Designing a helical minibinder against a DUF4286 family protein

The site on this DUF4286 family protein posed a problem of mixed chemistry: aliphatic and aromatic side chains from its helices and strands lay among glutamates, glutamines and lysines. A binder had to cover the hydrophobic groups without cutting the polar ones off from water and leaving them unpaired. Every structure and every effect on binding described here was computed by a predictive model, and none was measured.

Target sequence: MYIITLILELTPETDYKQIIEFYEKKIALPSLKIPAIERINCVQLISTPYNDYDTRPLRNLFYQIQISFTSEEAVEEALQMPETMGLIQRFIIFSKCKFHFFVGHEHTFYKEQPE

Starting binder, 66 residues: NKKESEIRFLKIKIEGAEAIIELLRAMIKRRSSSNKKSKKKLEKVIEKFEEMKDELEKELRKVKKQ

The predicted pose of the binder on its target:
Amino acid sequence: MYIITLILELTPETDYKQIIEFYEKKIALPSLKIPAIERINCVQLISTPYNDYDTRPLRNLFYQIQISFTSEEAVEEALQMPETMGLIQRFIIFSKCKFHFFVGHEHTFYKEQPE
Amino acid sequence: NKKESEIRFLKIKIEGAEAIIELLRAMIKRRSSSNKKSKKKLEKVIEKFEEMKDELEKELRKVKKQ
């Protein structure tokens, strides 16, 4: 799977509960109607053991979004749809947090199931 | 104050638009040089976000002059 990961960082302007609710209800759910998107996985980041001065920026990361596509070409197909552009722009306008994007490949390992 | 908060908010929005533009440029850079049609399609998407960024920058300059 081709994965786009978005990690959200707090700013003084951030209402993290409002942004999470808006994303899930108004962005993630409508995005699942886009054929090229296989799934969306969201993780609320609630703590980190790193509290020293050099790790302070990491403490402000509060939410992770992983959007799964079958291929890089599927991302392009999604981006050609007006619905996709609208959703991205609406989230940028609404959110008061910093965005960190990563592109990667998913490797999944499953527990062996006894029969 | 309210003006300073509005300036910070606009800067955050501009950074958001820039982040998606940078992601799209990285996608173009990773593509085979032989797929010119795909690159042009992604460049058109980038243009839309550049327009968004330009409008936000105009608003930022306007707020700073108040």

The binder presented two helices joined by a loop. From the first helix, I12 lay against target T11, K96 and C97, while A19, I20 and L23 gathered around target F101. From the second, V45, F49 and M52 met a helical stretch of the target running from L79 to I93. Binder R8, R30 and R31 formed salt bridges with target glutamates.

Each round altered the baseline, meaning the best design up to that point. Below, target residues are always labelled as such, and all others belong to the binder.

Round 1. R8K replaced a first-helix arginine that formed a salt bridge with target E13. With R8K, the modelled complex seemed about as tightly bound, and the baseline was unchanged. The lysine kept the positive charge but only grazed target E13, which suggested that this bridge contributed little.

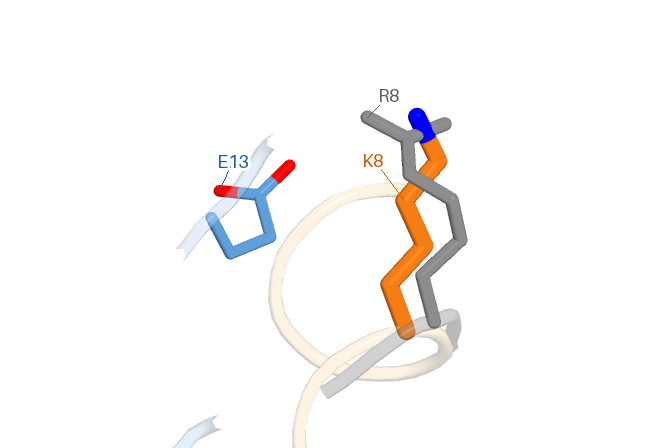
R8K beside target E13, with the old side chain in gray, the new one in orange and target residues in blue. Dashes in these pictures mark polar contacts in a single prediction; some don't hold up in repeat predictions, and the text doesn't count them.

Round 2. I12Q and L23Y in the first helix were combined with S38Y and K41T in the second. I12 had touched target T11, K96 and C97, L23 target F101, and K41 target Q80, while S38 had hydrogen-bonded to target E76. The set was evaluated for its predicted effect on binding, and the call was strongly unfavorable. Q12 left its old partners for target K98, and Y38 leaned on target E76 without the hydrogen bond. T41 stayed on target Q80, and Y23 gained a hydrogen bond to target Y2, although I20 lost target F101. Giving up hydrophobic packing at position 12 was one plausible cost, but no substitution was isolated.

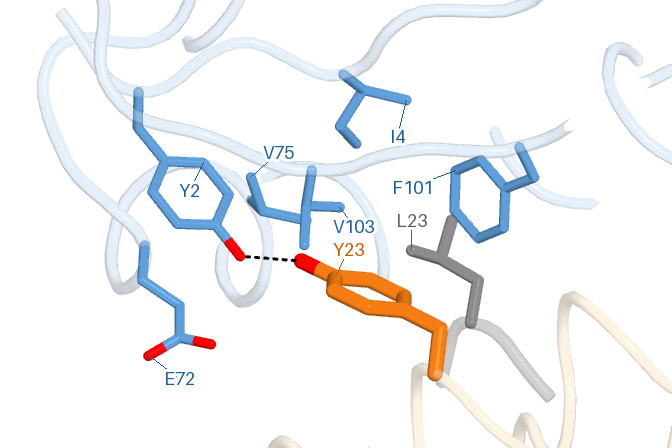
L23Y among target Y2, V75, F101 and V103.

Round 3. L24Y changed a first-helix leucine that only just reached target L79. The complex with the L24Y variant was predicted to bind more tightly than the baseline, and the substitution was carried forward. The tyrosine rested against target L79 and hydrogen-bonded to its backbone, while L42 shifted from target E76 onto target L79. The longer side chain probably helped by spanning a gap, supplying a ring for packing and a hydroxyl for a backbone polar group.

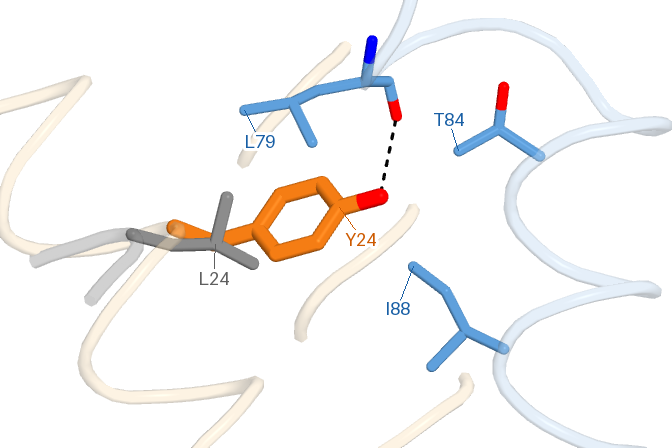
L24Y with target L79, T84 and I88.

Round 4. Y24W exchanged that tyrosine, with its packing and hydrogen bond at target L79, for a larger aromatic residue. Set against the baseline, the variant's predicted binding was far inferior. Tryptophan touched target L79 and I88 but made no backbone hydrogen bond, and M27 lost contact with target E72 and L79. Extra ring area apparently could not replace a well-placed hydroxyl, and the bulk may have disturbed its neighbor.

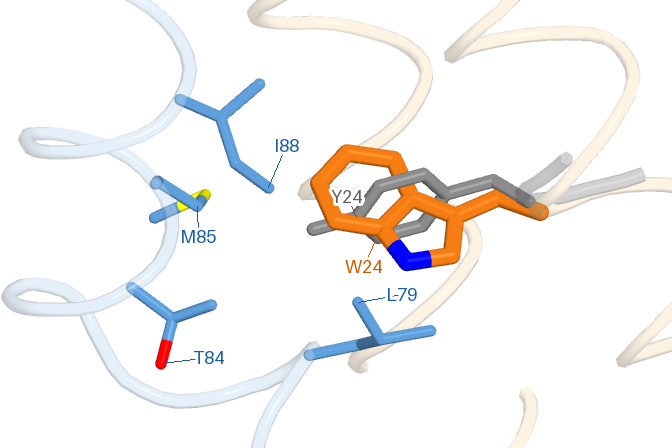
Y24W with target L79, T84, M85 and I88.

Round 5. K41Q removed the charge from a second-helix residue lying against target Q80. With K41Q in place, the binder appeared to match the baseline in predicted binding, and the lysine stayed. Glutamine made the same contact, so the positive charge seemed unnecessary there.

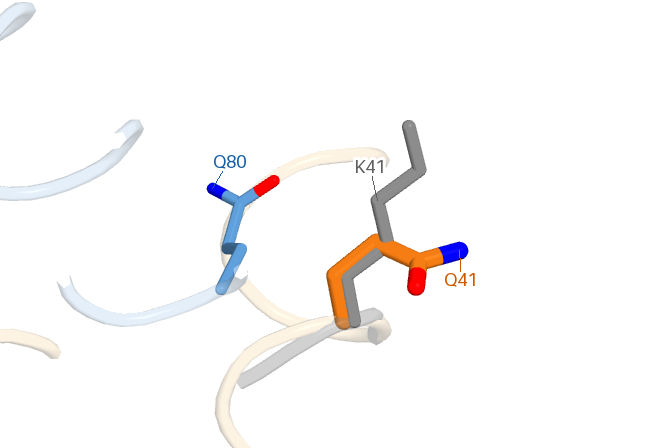
K41Q beside target Q80.

Round 6. E15P replaced a first-helix glutamate in marginal contact with target K98. With E15P, the modelled complex seemed more loosely bound. The proline had no lasting contact with the target, and farther along the chain M27 and R31 lost interactions with target E72. Proline lacks the backbone amide hydrogen that a helix relies on, so distortion of the helix was a likelier cause than the loss of the glutamate.

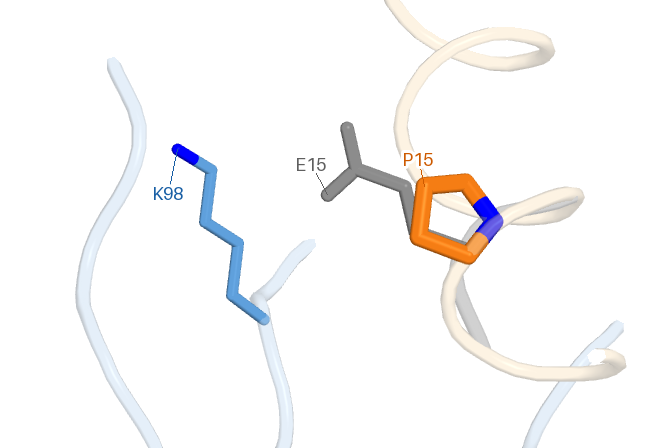
E15P near target K98.

Round 7. I12S came with S38Y, V45Y and F49Y in the second helix. I12 had covered target T11, K96 and C97, and S38 had hydrogen-bonded to target E76 and Q80. V45 and F49 had shared target M85, with F49 also reaching target I88 and Q89. The predicted effect on binding was strongly unfavorable. The variant could not be placed reliably on the target, so its contacts were unknown. Shrinking one hydrophobic side chain while adding bulk and hydroxyls elsewhere may have spoiled the fit of both helices.

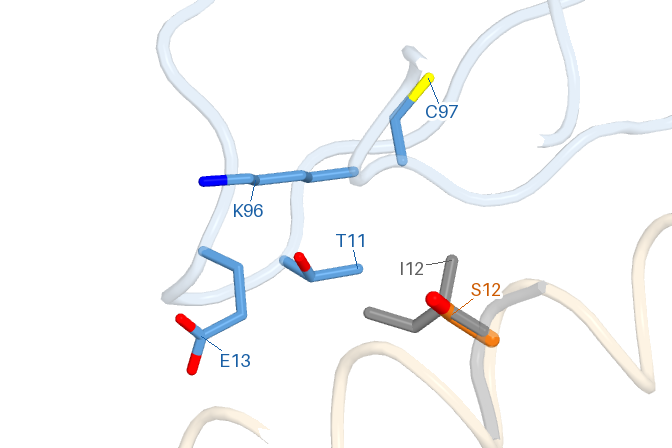
I12S, with the variant overlaid on the earlier design's pose, near target T11, E13, K96 and C97.

Round 8. L42W enlarged a second-helix leucine that sat against target L79 and Q80. The resulting complex was computed to bind less tightly than the baseline. Tryptophan kept those partners and added target E76, while M27 lost its packing with target E72 and R31 its packing with target E73. The large ring may have nudged nearby residues away, although the contacts did not settle the cause.

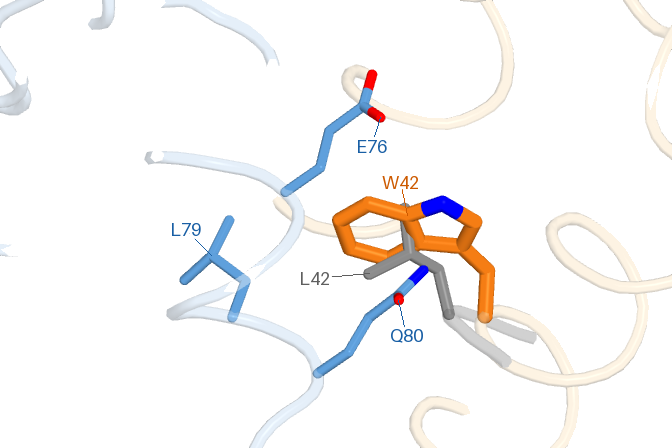
L42W with target E76, L79 and Q80.

Round 9. R30M replaced an arginine at the end of the first helix that paired with target E72. Compared with the baseline, the variant's predicted binding was essentially indistinguishable, and it was not adopted. Methionine gave up the salt bridge and settled against target V103. Either the new packing offset the loss or neither interaction mattered much.

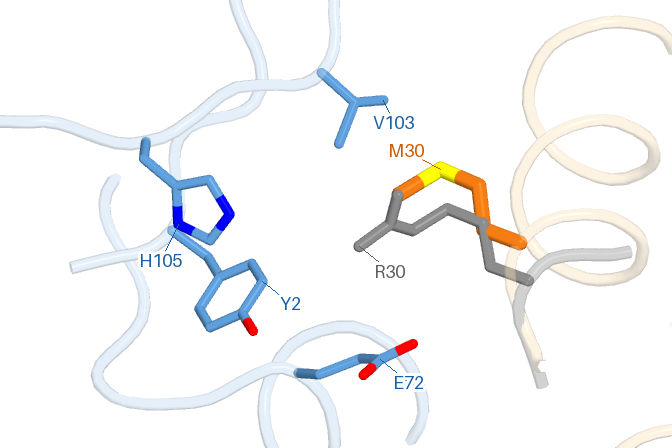
R30M among target Y2, E72, V103 and H105.

Round 10. K13N, Y24F and R30L in the first helix were joined by V45I in the second. K13 had touched target I93, Y24 target L79 and its backbone, R30 target E72, and V45 target M85. With these in place, the binder was predicted to underperform the baseline by a wide margin. N13 kept its partner, I45 added target L79, and L30 had no stable contact. F24 still lay against target L79 but lacked the hydroxyl for the hydrogen bond. That loss echoed Y24W and was a reasonable suspect, though the other substitutions could have contributed.

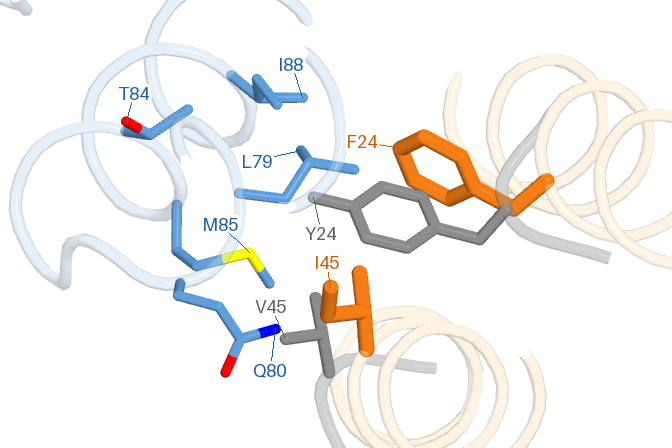
V45I and Y24F with target L79, Q80, T84, M85 and I88.

Round 11. I20V trimmed one carbon from a first-helix residue in contact with target I88 and F101. With I20V, the modelled complex seemed more tightly bound, and this variant became the baseline. Valine kept those partners and added target I92, which F49 now reached as well. A slightly smaller side chain probably let the helices seat better on the hydrophobic surface.

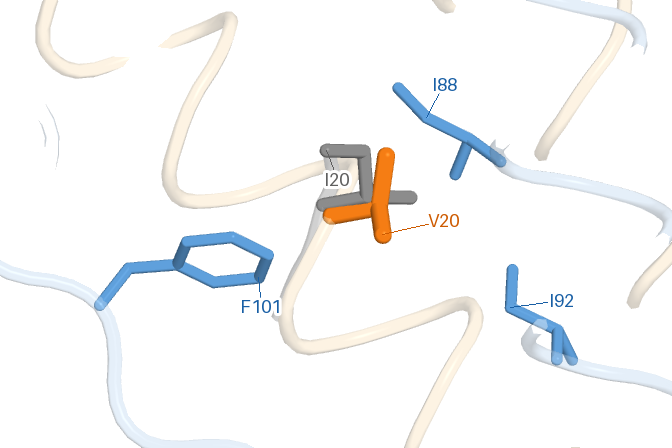
I20V with target I88, I92 and F101.

Round 12. E15L and M27L in the first helix were made with L42A and M52L in the second. E15 had grazed target K98, M27 had met target V75, L79 and V103, L42 target L79 and Q80, and M52 target Q89, I92 and I93. The group was evaluated for its effect on binding, and the computed call was strongly unfavorable. L15 and L27 reproduced the old contacts, but A42 scarcely reached target Q80 and L52 kept only target Q89. Thinner hydrophobic packing along the second helix was the likely cost, though it could not be assigned to one position.

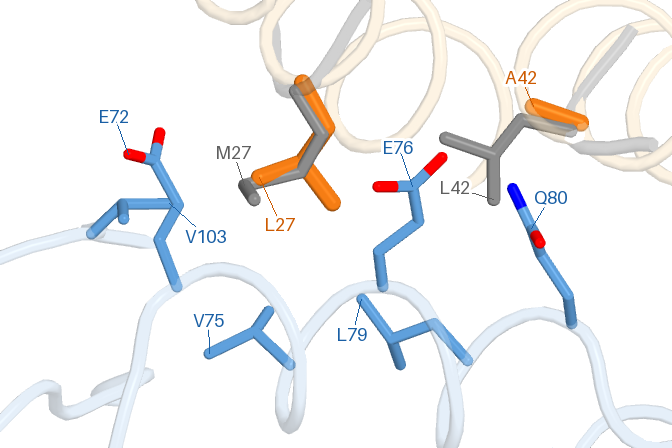
M27L and L42A among target V75, L79, Q80 and V103.

Round 13. S38T added a methyl group to a second-helix serine that hydrogen-bonded to target E76. The complex was predicted to bind about as tightly as the baseline, which kept its serine. Threonine touched target E76 without the hydrogen bond, implying that the bond was dispensable.

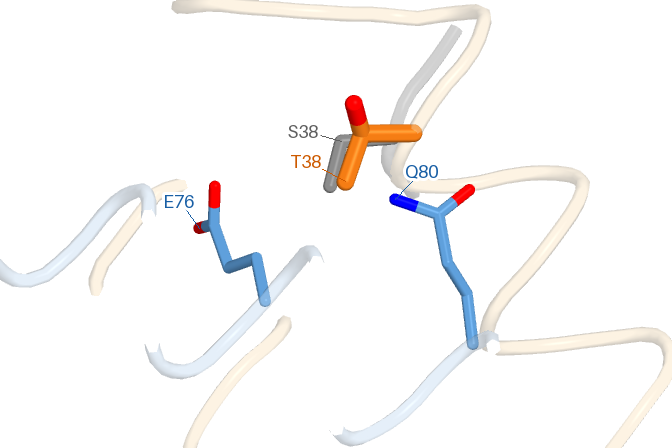
S38T with target E76 and Q80.

Round 14. A19S added a hydroxyl to a first-helix alanine facing target F101. Set against the baseline, its expected binding was about the same, and alanine was retained. Serine kept the contact and hydrogen-bonded to the backbone of target F99. The new bond may only have repaid the cost of taking the hydroxyl out of water.

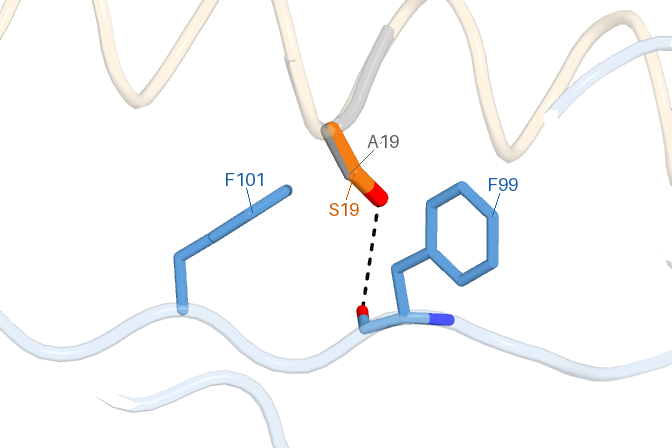
A19S with target F99 and F101.

Round 15. R31M replaced the loop arginine that formed salt bridges with target E72 and E76. With R31M in place, the modelled binder appeared to match the baseline, and the arginine stayed. Methionine lay against target E76, and N35 took over from S38 in hydrogen-bonding to that glutamate. As at positions 8 and 30, charge pairing seemed to add little, perhaps because water competes well for such groups.

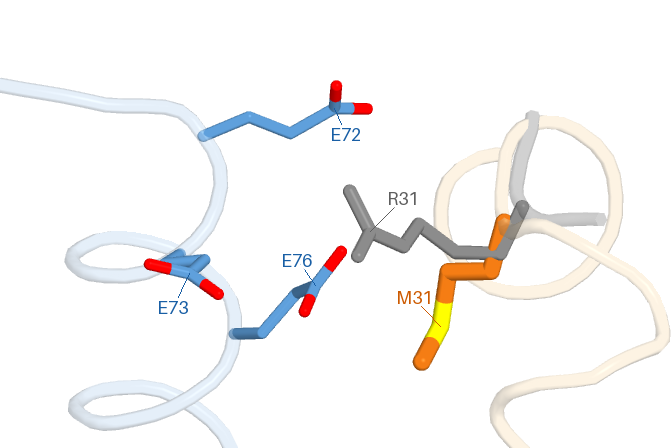
R31M near target E72, E73 and E76.

Round 16. A17K put a long, charged side chain in place of a first-helix alanine that brushed target I92. With A17K, the modelled complex seemed much more loosely bound. Lysine itself lay against target I92, but V20 lost that contact, K13 lost target I93 and F49 lost target Q89. It probably acted as a wedge, while also bringing a charge close to hydrophobic surface.

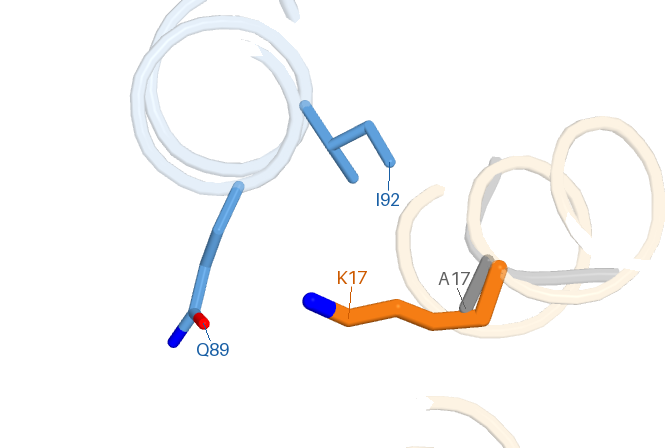
A17K with target Q89 and I92.

Round 17. V20Y, L23W and M27R in the first helix accompanied K41Y in the second. V20 had touched target I88, I92 and F101, L23 target I4 and F101, M27 target V75, L79 and V103, and K41 target Q80. The call on their predicted binding was unfavorable. Y20 added target F99, W23 added target L79, and Y41 stayed on target Q80. R27 formed a salt bridge with target E76 but left target V75 and V103, while I12 came away from target T11, E13 and K96. The combined bulk may have gained local contacts by lifting another part of the helix.

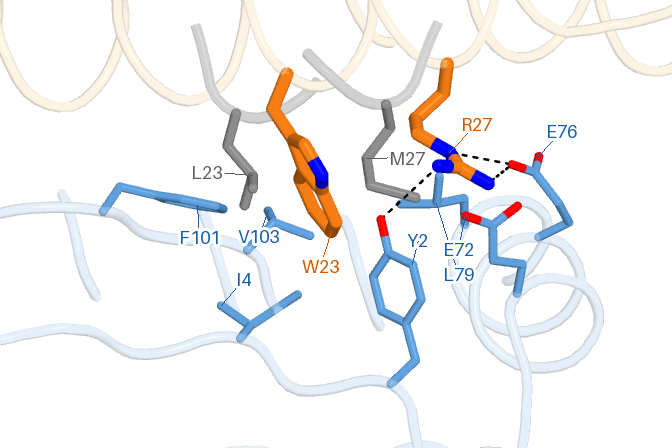
M27R and L23W among target I4, E76, L79, F101 and V103.

Round 18. F9E, G16A, A26Y and R30H all fell in the first helix. F9 had rested on target K96, G16 had skimmed target I92 and F99, A26 had no regular partner, and R30 had paired with target E72. The new complex was predicted to bind more tightly than the baseline, and all four substitutions were carried forward. E9 formed a salt bridge with target K96, despite sitting near the like-charged target E13. A16 packed against target I92 and F99, and Y26 against target V103. H30 hardly reached target E72, which now hydrogen-bonded to S32. Fuller packing, the new charge pair and alanine's greater preference for helices could each have helped, but none was tested alone.

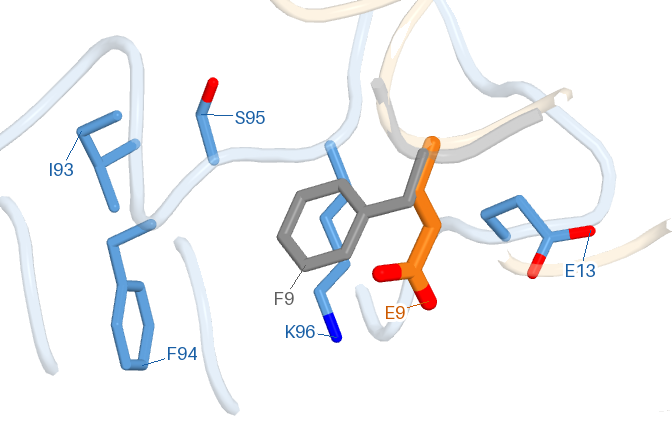
F9E with target E13, I93 and K96.

Round 19. S5D in the first helix and S32P in the loop were combined with M52H and L56V in the second helix. S5 had hydrogen-bonded to target E13 and S32 to target E72. M52 had covered target Q89, I92 and I93, and L56 had just reached target I93. Set against the baseline, the variant's predicted binding was far inferior. D5 placed a negative charge near target E13, P32 and V56 made no lasting contact, and H52 only grazed target I92. Repulsion, lost hydrogen bonds and lost packing were all plausible causes and could not be separated.

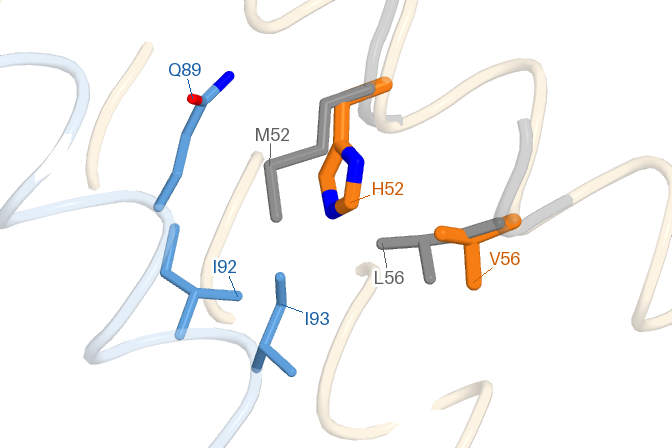
M52H and L56V with target Q89, I92 and I93.

The best design overall came from round 18 and carried F9E, G16A, I20V, L24Y, A26Y and R30H. Its predicted binding was far better than that of the starting design, and its interface was modelled with confidence.

Final binder: NKKESEIRELKIKIEAAEAVIELYRYMIKHRSSSNKKSKKKLEKVIEKFEEMKDELEKELRKVKKQ

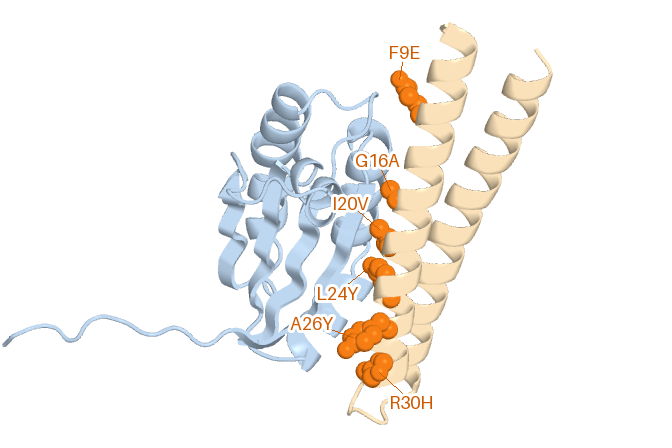
The whole final complex, with the target in pale blue, the binder in pale orange and the side chains that differ from the start as orange spheres.

The predictions favored a closely fitted hydrophobic face over target L79, I88, I92, F99 and F101. The clearest preferences, each shown by a single substitution, were tyrosine at binder position 24, where it hydrogen-bonded to the backbone of target L79, and the compact valine at position 20. Alanine was preferred to lysine at 17, and leucine to tryptophan at 42. Grouped substitutions gave weaker support for keeping hydrophobic I12, M27, V45, F49 and M52, and for adopting E9, A16, Y26 and H30 together.

Binder positions 8, 19, 30, 31, 38 and 41 tolerated the single substitutions tried, so gaining or losing a polar contact did not by itself decide an outcome. The predictions disfavored proline within the first helix, a long charged residue at position 17, oversized rings in the packed center, and combinations that withdrew hydrophobic side chains from the target.